Biochemist: The target is a serine hydrolase family protein from the Parcubacteria group, and the binder is a nanobody.

Target sequence: MKKRVFIIHGWGGSPEGGCLPWLKSKLEKNNFEVIAPQMPNTEEPKIREWVPHLSKLVGSVDENTFFVGHSIGCQAIMRYLEKTGGKTGGALYLAGWFVLENLPEEEIEIAREWTETPIDLEKVKDATKNHVLIISDNDPFGGFEKNKEMFSRLGAKIIILPGAEHIEDRQLPVALEEILRIAH

Starting nanobody: EVQLVESGGGLVQPGGSLRLSCAASGFTLSSRYAIGWVRRAPGKGEELVARILLFNDNTYYADSVKGRFTISADISKNTAYLQMNSLRVEDTAVYYCARYHLFSPVDNSNAIWGQGTLVTVSS

Predicted structure:
């Protein structure tokens, strides 16, 4: 059975940002089907648009279905997993967060929806045992210790990249290694 | 119409300096954006040279230019800058200014691009 990876880009972004196209190419060479959609209204992301959009693209979830998110894409994935009721093969979170601590005024109201709407971590945890966080110790939006703690409660393996900011590198070998590991 | 216009390119000897400007029009530089400088040398791909987050002045520099180039912005003049010192022949390229969203500050497909300014480093 061919494994699927859904790659969900970040806020104000696209499937062509950061390491996402590189990761897609590498996963395709490793016999994965990769779906990297353009998410709706990316500069004003809304839970009620992103989560149903992801759910529709995934369709029936199974243990051969994997996720990679960047930043708010991680939030969309966790909220999808919270609601799916099914089992998935795993999720990799690049610069994932539950809290953001350094935001300009223009973005605070948009972010409030995502930071203040709860996620039931037990339901996310039930969807798969394979959660991996890749997080930087100097993310410009803050929250390193709090976000690390929250992902630990999710049962995630935590990989710290010193000095990686918001994890926008064009290639990210550790991300590929971790997806291949959890999909083994 | 939303535009970025680069200026300040030209011919300079190795070891020289140039200051590039990126003037925004049709929109106001604000805290929700990042500004980057991307260069393309003849026959080469693109390289993100420097980027600044306007809300807190957090900066990124490519290893090839660290210590030689400085990115800055002056919101009151609606303009970003790239100060280029100790220039090398390898710095020869067309330099483009780009505006990114704060949370995806290197996502070229969502960026607004200028037309570019040529920098030539030659004796």
């Amino acid at each position: 059975m061919k494994k699927r990876v859904f790659i969900i880009h970040g806020w104000g972004g696209s499937p062509e940002g950061g390491c996402l196209p590189w990761l897609k190419s590498k996963l395709e060479k490793n016999n994965f089907e990769v779906i990297a959609p353009q998410m709706p209204n990316t500069e004003e992301p809304k839970i009620r648009e992103w989560v149903p959009h992801l759910s529709k693209l995934v369709g029936s979830v199974d243990e051969n279905t994997f996720f990679v998110g960047h930043s708010i894409g991680c939030q969309a994935i966790m909220r999808y997993l919270e609601k799916t009721g099914g089992k998935t093969g795993g999720a990799l979170y690049l610069a994932g967060w539950f809290v953001l601590e350094n935001l300009p005024e223009e973005e605070i109201e948009i972010a409030r929806e995502w930071t203040e709407t709860p996620i039931d971590l037990e339901k996310v945890k039930d969807a798969t045992k394979n959660h991996v966080l890749i997080i930087s110790d100097n993310d410009p939006f803050g929250g390193f210790e709090k976000n690390k703690e929250m992902f630990s409660r999710l049962g995630a393996k935590i990989i710290i990249l010193p000095g990686a900011e918001h994890i926008e590198d064009r290639q990210l070998p550790v991300a590929l290694e971790e997806i291949l590991r959890i999909a083994h | 119409e939303v535009q970025l216009v680069e200026s300040g390119g030209g011919l300079v000897q190795p070891g020289g300096s140039l200051r590039l400007s990126c003037a925004a029009s049709g929109f106001t530089l604000s805290s929700r954006y990042a500004i980057g400088w991307v260069r393309r040398a003849p026959g080469k791909g693109e390289e993100l040279v420097a980027r600044i987050l306007l809300f807190n002045d957090n900066t990124y520099y490519a290893d090839s230019v660290k210590g030689r180039f400085t990115i800055s912005a002056d919101i009151s003049k609606n303009t970003a800058y790239l100060q280029m010192n100790s220039l090398r022949v390898e710095d020869t390229a067309v330099y483009y200014c780009a505006r990114y969203h704060l949370f995806s500050p290197v996502d070229n497909s969502n960026a607004i691009w200028g037309q570019g300014t040529l920098v030539t480093v030659s004796s």

What is the site like?

Structural biologist: It combines a hydrophobic patch (W11, L103, P104, F141), a glycine-rich loop from G12 to G18, and acidic residues including E43, E107, E165 and E168. Numbering is sequential along each chain, not an antibody scheme. Structures and binding changes alike are predicted and scored by computer, not measured.

Biochemist: What does the first step, L102I+P105F+S109G in the nanobody's CDR3, do?

Structural biologist: Predicted binding is greatly improved, and this becomes the reference. Where proline met only target E168, F105 also reaches G17, G18, L20 and H70. I102 keeps leucine's contacts, while G109 loses a hydrogen bond to target S14. The ring's wider coverage probably helps, though it isn't tested alone.

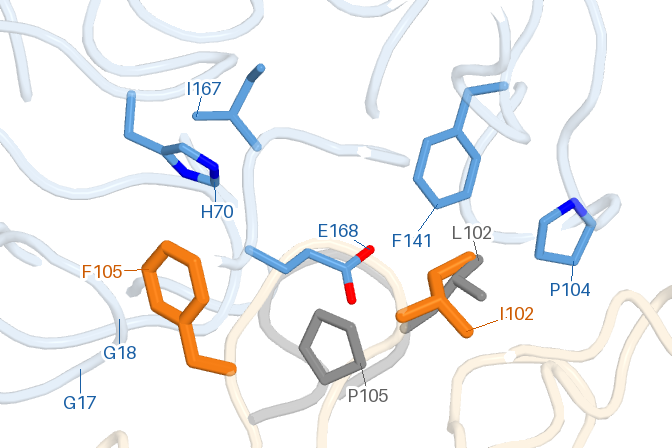
P105F and L102I near target H70 and F141, with old side chains gray, new ones orange and target residues blue. Each close-up shows one of several predicted models, with close polar atoms joined by dashes; the text counts only contacts that most of the models share.

Biochemist: Building on that, F55W+F103I+S104V?

Structural biologist: It is far inferior by the score, with no reliable placement. Binder F55 and F103 both covered the hydrophobic patch, so reshaping them may spoil the fit.

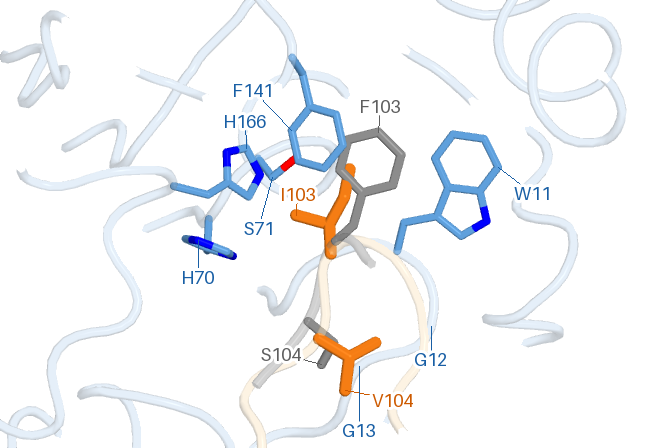
F103I and S104V near target W11, F141 and H166.

Biochemist: And F55Y+N58F+T59R in CDR2?

Structural biologist: The calculation strongly disfavors it. Y55 hydrogen-bonds to the backbone of target N102 but leaves F141, perhaps a poor trade for aromatic contact. F58 only grazes target P140, and R59 finds no lasting partner.

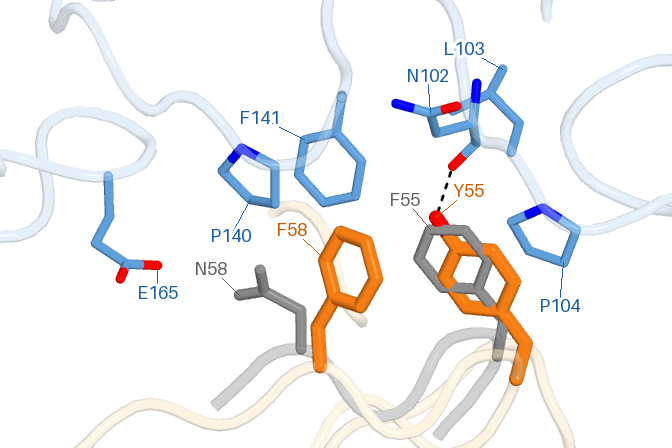
F55Y and N58F near target N102, P140 and F141.

Biochemist: What about L53Y+F55L+H101V?

Structural biologist: This is a much poorer predicted binder, and its position is uncertain. Valine cannot reproduce binder H101's hydrogen bond to target E107, which may contribute.

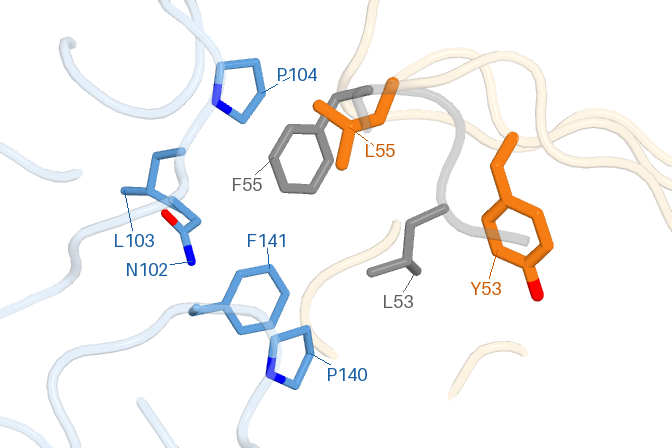
F55L and L53Y near target P104, P140 and F141.

Biochemist: How does N58K+F105G+G109S fare?

Structural biologist: Predicted binding is sharply reduced. K58 gains a salt bridge to target E165 as binder R51 loses its own, and S109 again bonds to target S14. G105 merely brushes target E168, so losing the ring plausibly outweighs those gains.

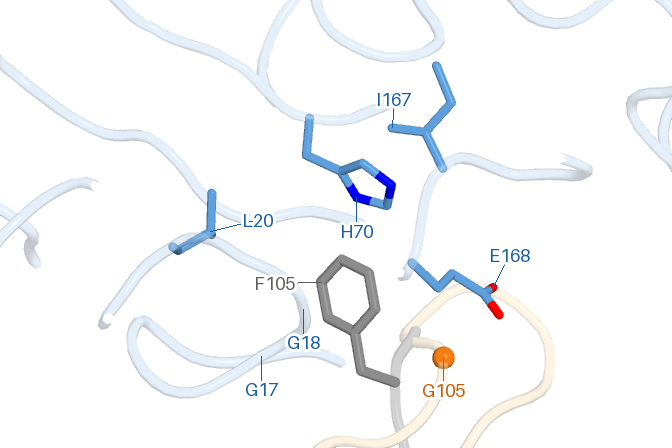
F105G near target G18, H70 and E168.

Biochemist: And the combination F55Y+N58F+F105G?

Structural biologist: It is far inferior by the score. Y55 again swaps target F141 for a backbone bond, and G105 vacates the surface around target H70. Both sacrifice packing, a likely cost.

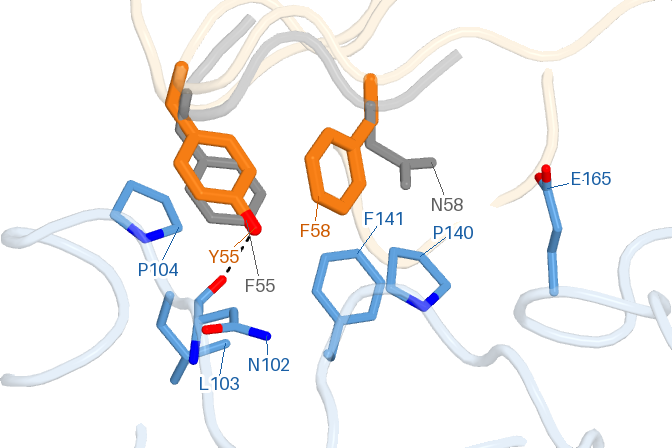
F55Y and N58F beside target N102, P104 and P140.

Biochemist: What happens with F55Y+H101K+F105G?

Structural biologist: It is heavily disfavored by the calculation. K101 forms salt bridges with target E43 and E107, but matching those charges does not rescue a design with the same packing losses at binder positions 55 and 105.

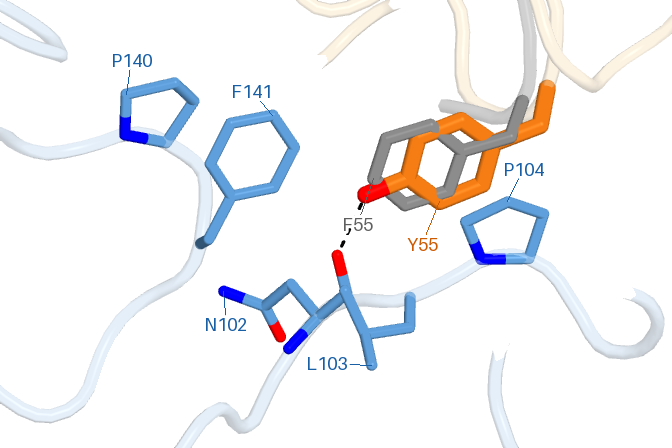
F55Y near target N102, L103 and P104.

Biochemist: What of R51K+F55L+N58I?

Structural biologist: Predicted binding is greatly reduced. K51 retains the bridges to target E165 and E168, and I58 remains peripheral. The smaller L55 no longer reaches target F141, nor does binder L53, suggesting thinner coverage of the patch.

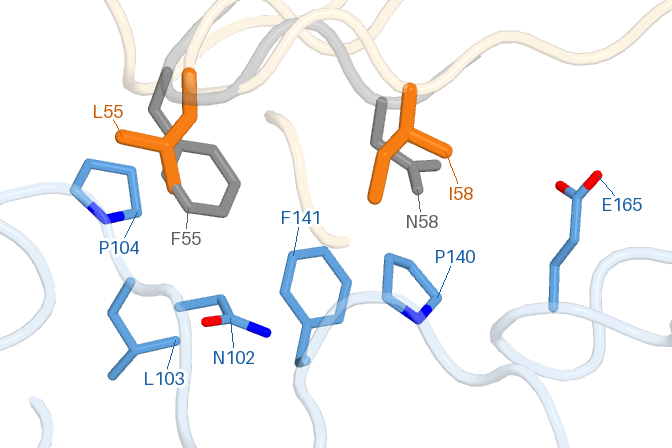
F55L and N58I near target P104, P140 and F141.

Biochemist: And Y33L+L53F+I102P?

Structural biologist: It is a far poorer predicted binder, lacking a dependable arrangement. Leucine cannot supply binder Y33's hydrogen bond to target E43, and proline might distort CDR3 where isoleucine lay against target P104 and F141.

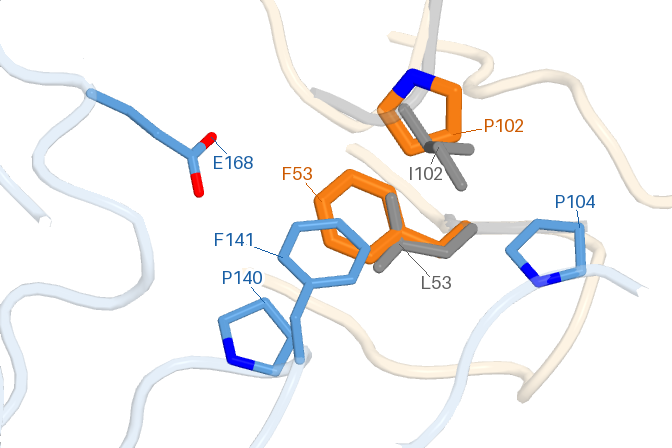
L53F and I102P near target P104, P140 and F141.

Biochemist: What does R32H+I102L+D107K give?

Structural biologist: It is much inferior by the score and cannot be placed confidently. Binder R32 paired with target E43, E106 and E107, and binder D107 with target R170. Weakening one charge and reversing the other probably undermines those pairings.

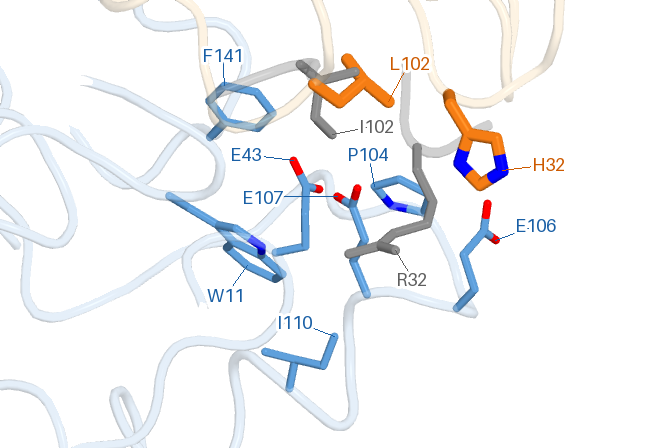
R32H and I102L near target E43, E107 and F141.

Biochemist: How about H101F+F103Y+S104M?

Structural biologist: The calculation strongly disfavors it. F101 stays against target W11 but loses the hydrogen bond to E107, while Y103 loses target L100 and H166. M104's added contact along target G10 to G13 apparently cannot compensate.

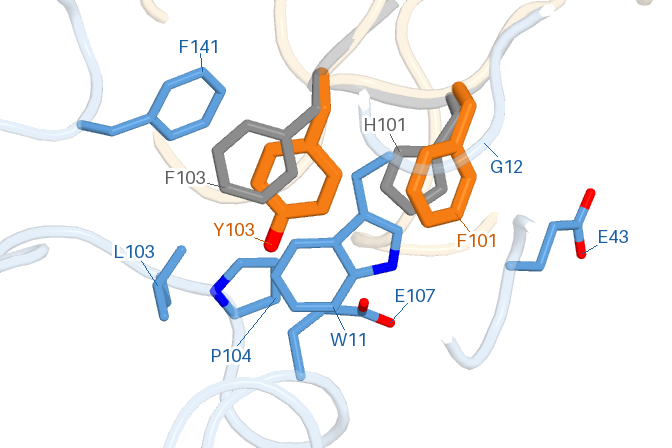
F103Y and H101F near target W11, E43 and E107.

Biochemist: And L53Y+S104G+N108D?

Structural biologist: Predicted binding is improved, making this the new reference. Asparagine bonded to target G12 and S14; D108 nestles against G13 and S14, bonding to that serine's backbone and side chain, both suitable donors for a carboxylate. Y53 keeps leucine's partners, and G104 may let CDR3 settle. Framework E46 also gains a bridge to target R170. No mutation can take sole credit.

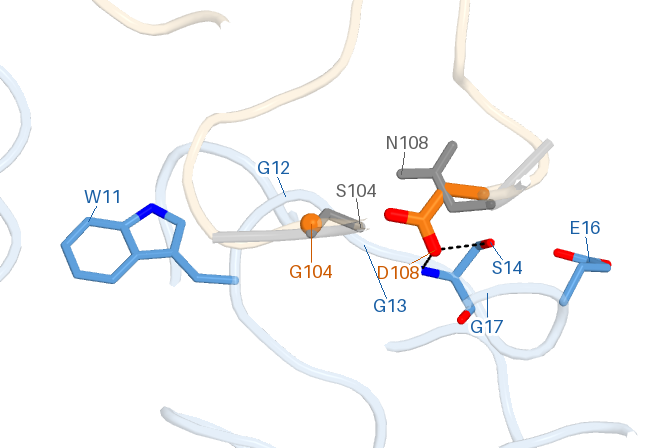
N108D and S104G near target W11, G13 and S14.

Biochemist: From there, H101G+I102R+F105G?

Structural biologist: That is a much poorer predicted binder, with no trustworthy geometry. The glycines remove rings that met target W11 and H70, and arginine brings charge to a position facing the hydrophobic patch. Any of these could hurt.

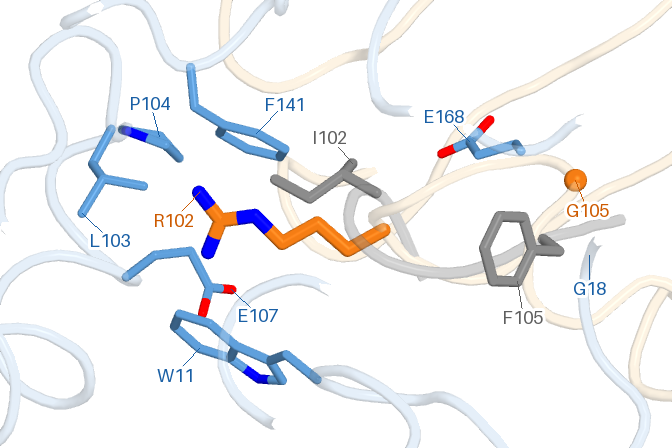
F105G and I102R near target G18, P104 and F141.

Biochemist: What comes of N58Y+F103L+G104A?

Structural biologist: Predicted binding is essentially unchanged, so the reference stays. Y58 adds a hydrogen bond to target E165, and A104 meets target G12. Leucine keeps target W11, L103, F141 and H166 but loses L100 and E107. Gains and losses may cancel.

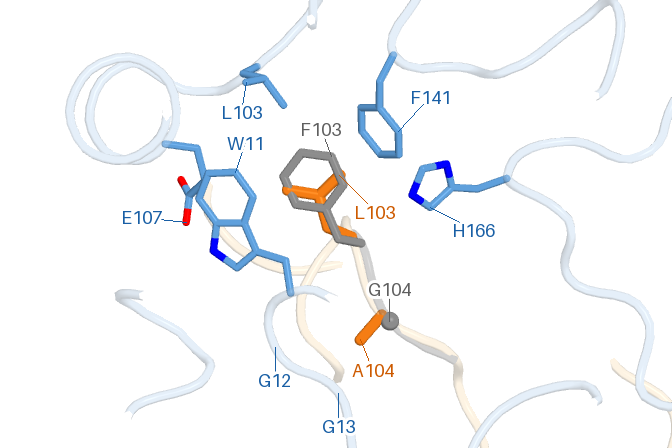
F103L and G104A near target W11, G12 and F141.

Biochemist: And S31T+Y53F+G109I?

Structural biologist: It is about level by the score and isn't kept. F53 covers target P140 and F141 as tyrosine did, suggesting the hydroxyl is dispensable. T31 stays marginal, while I109 preserves its backbone bond to target S14 and adds contact with E16.

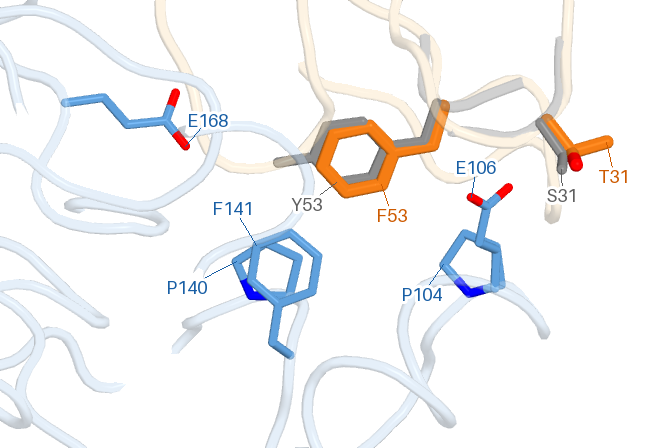
Y53F and S31T near target P104, P140 and F141.

Biochemist: How does S31I+H101N+G109Y compare?

Structural biologist: Predicted binding is greatly reduced. N101 gives up target W11 and E107 and bonds to E43, which loses its hydrogen bonds to binder R32 and Y33. Y109 touches target S14 and Q38 but loses its backbone bond. The disturbed polar network may be responsible.

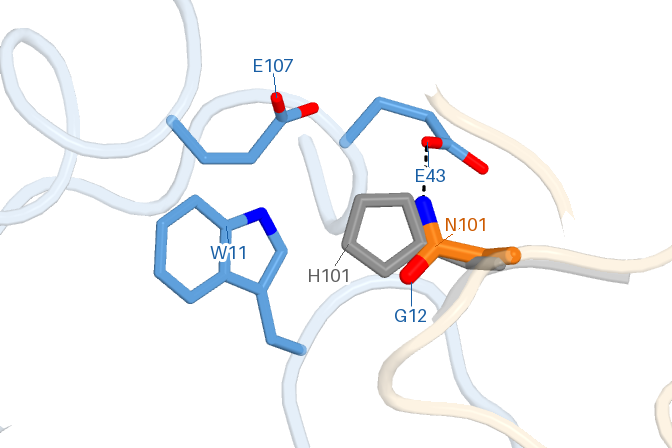
H101N near target W11, E43 and E107.

Biochemist: What about S31G+G104Q+D107E?

Structural biologist: It is disfavored by the calculation. Q104 gains a bond to the backbone of target G12, and binder E107 keeps the bridge to target R170. However, binder R32 and Y33 lose their hydrogen bonds to target E43, possibly because G31 loosens CDR1.

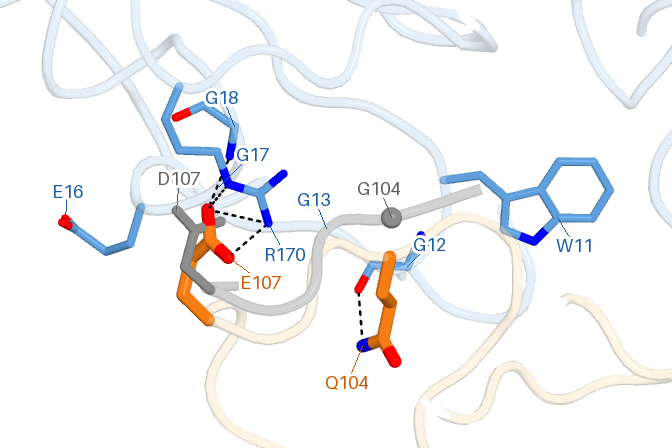
D107E and G104Q near target G12, G18 and R170.

Biochemist: Which design is best overall?

Structural biologist: The one carrying L102I+P105F+S109G and L53Y+S104G+N108D. It is a far better predicted binder than the start, with a confidently modelled interface.

Final sequence: EVQLVESGGGLVQPGGSLRLSCAASGFTLSSRYAIGWVRRAPGKGEELVARIYLFNDNTYYADSVKGRFTISADISKNTAYLQMNSLRVEDTAVYYCARYHIFGFVDDGNAIWGQGTLVTVSS

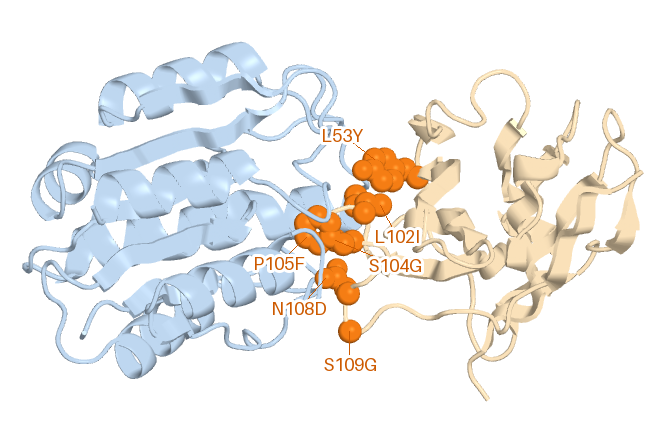
The final complex, with the target pale blue, the binder pale orange and side chains differing from the start as orange spheres.

Biochemist: So what does this target want from a binder?

Structural biologist: The predictions favor hydrophobic coverage surrounded by matched polar groups, though grouped mutations make each assignment an inference. Binder F55, I102 and F103 cover the hydrophobic patch, F105 lays a ring against target G17, G18 and H70, and H101 combines contact on target W11 with a hydrogen bond to E107.

Around them, the predictions favor binder R32, Y33 and R51 facing the target's glutamates, an acid at 107 facing target R170, and aspartate at 108 facing target S14. Binder position 104 seems best kept small, 53 accepts either tyrosine or phenylalanine, and 103 tolerates leucine in one combination.

Avoid glycine at 105, a positive charge at 107, and replacing F55 or H101. Every step containing such a mutation has much weaker predicted binding, even when new hydrogen bonds or salt bridges appear.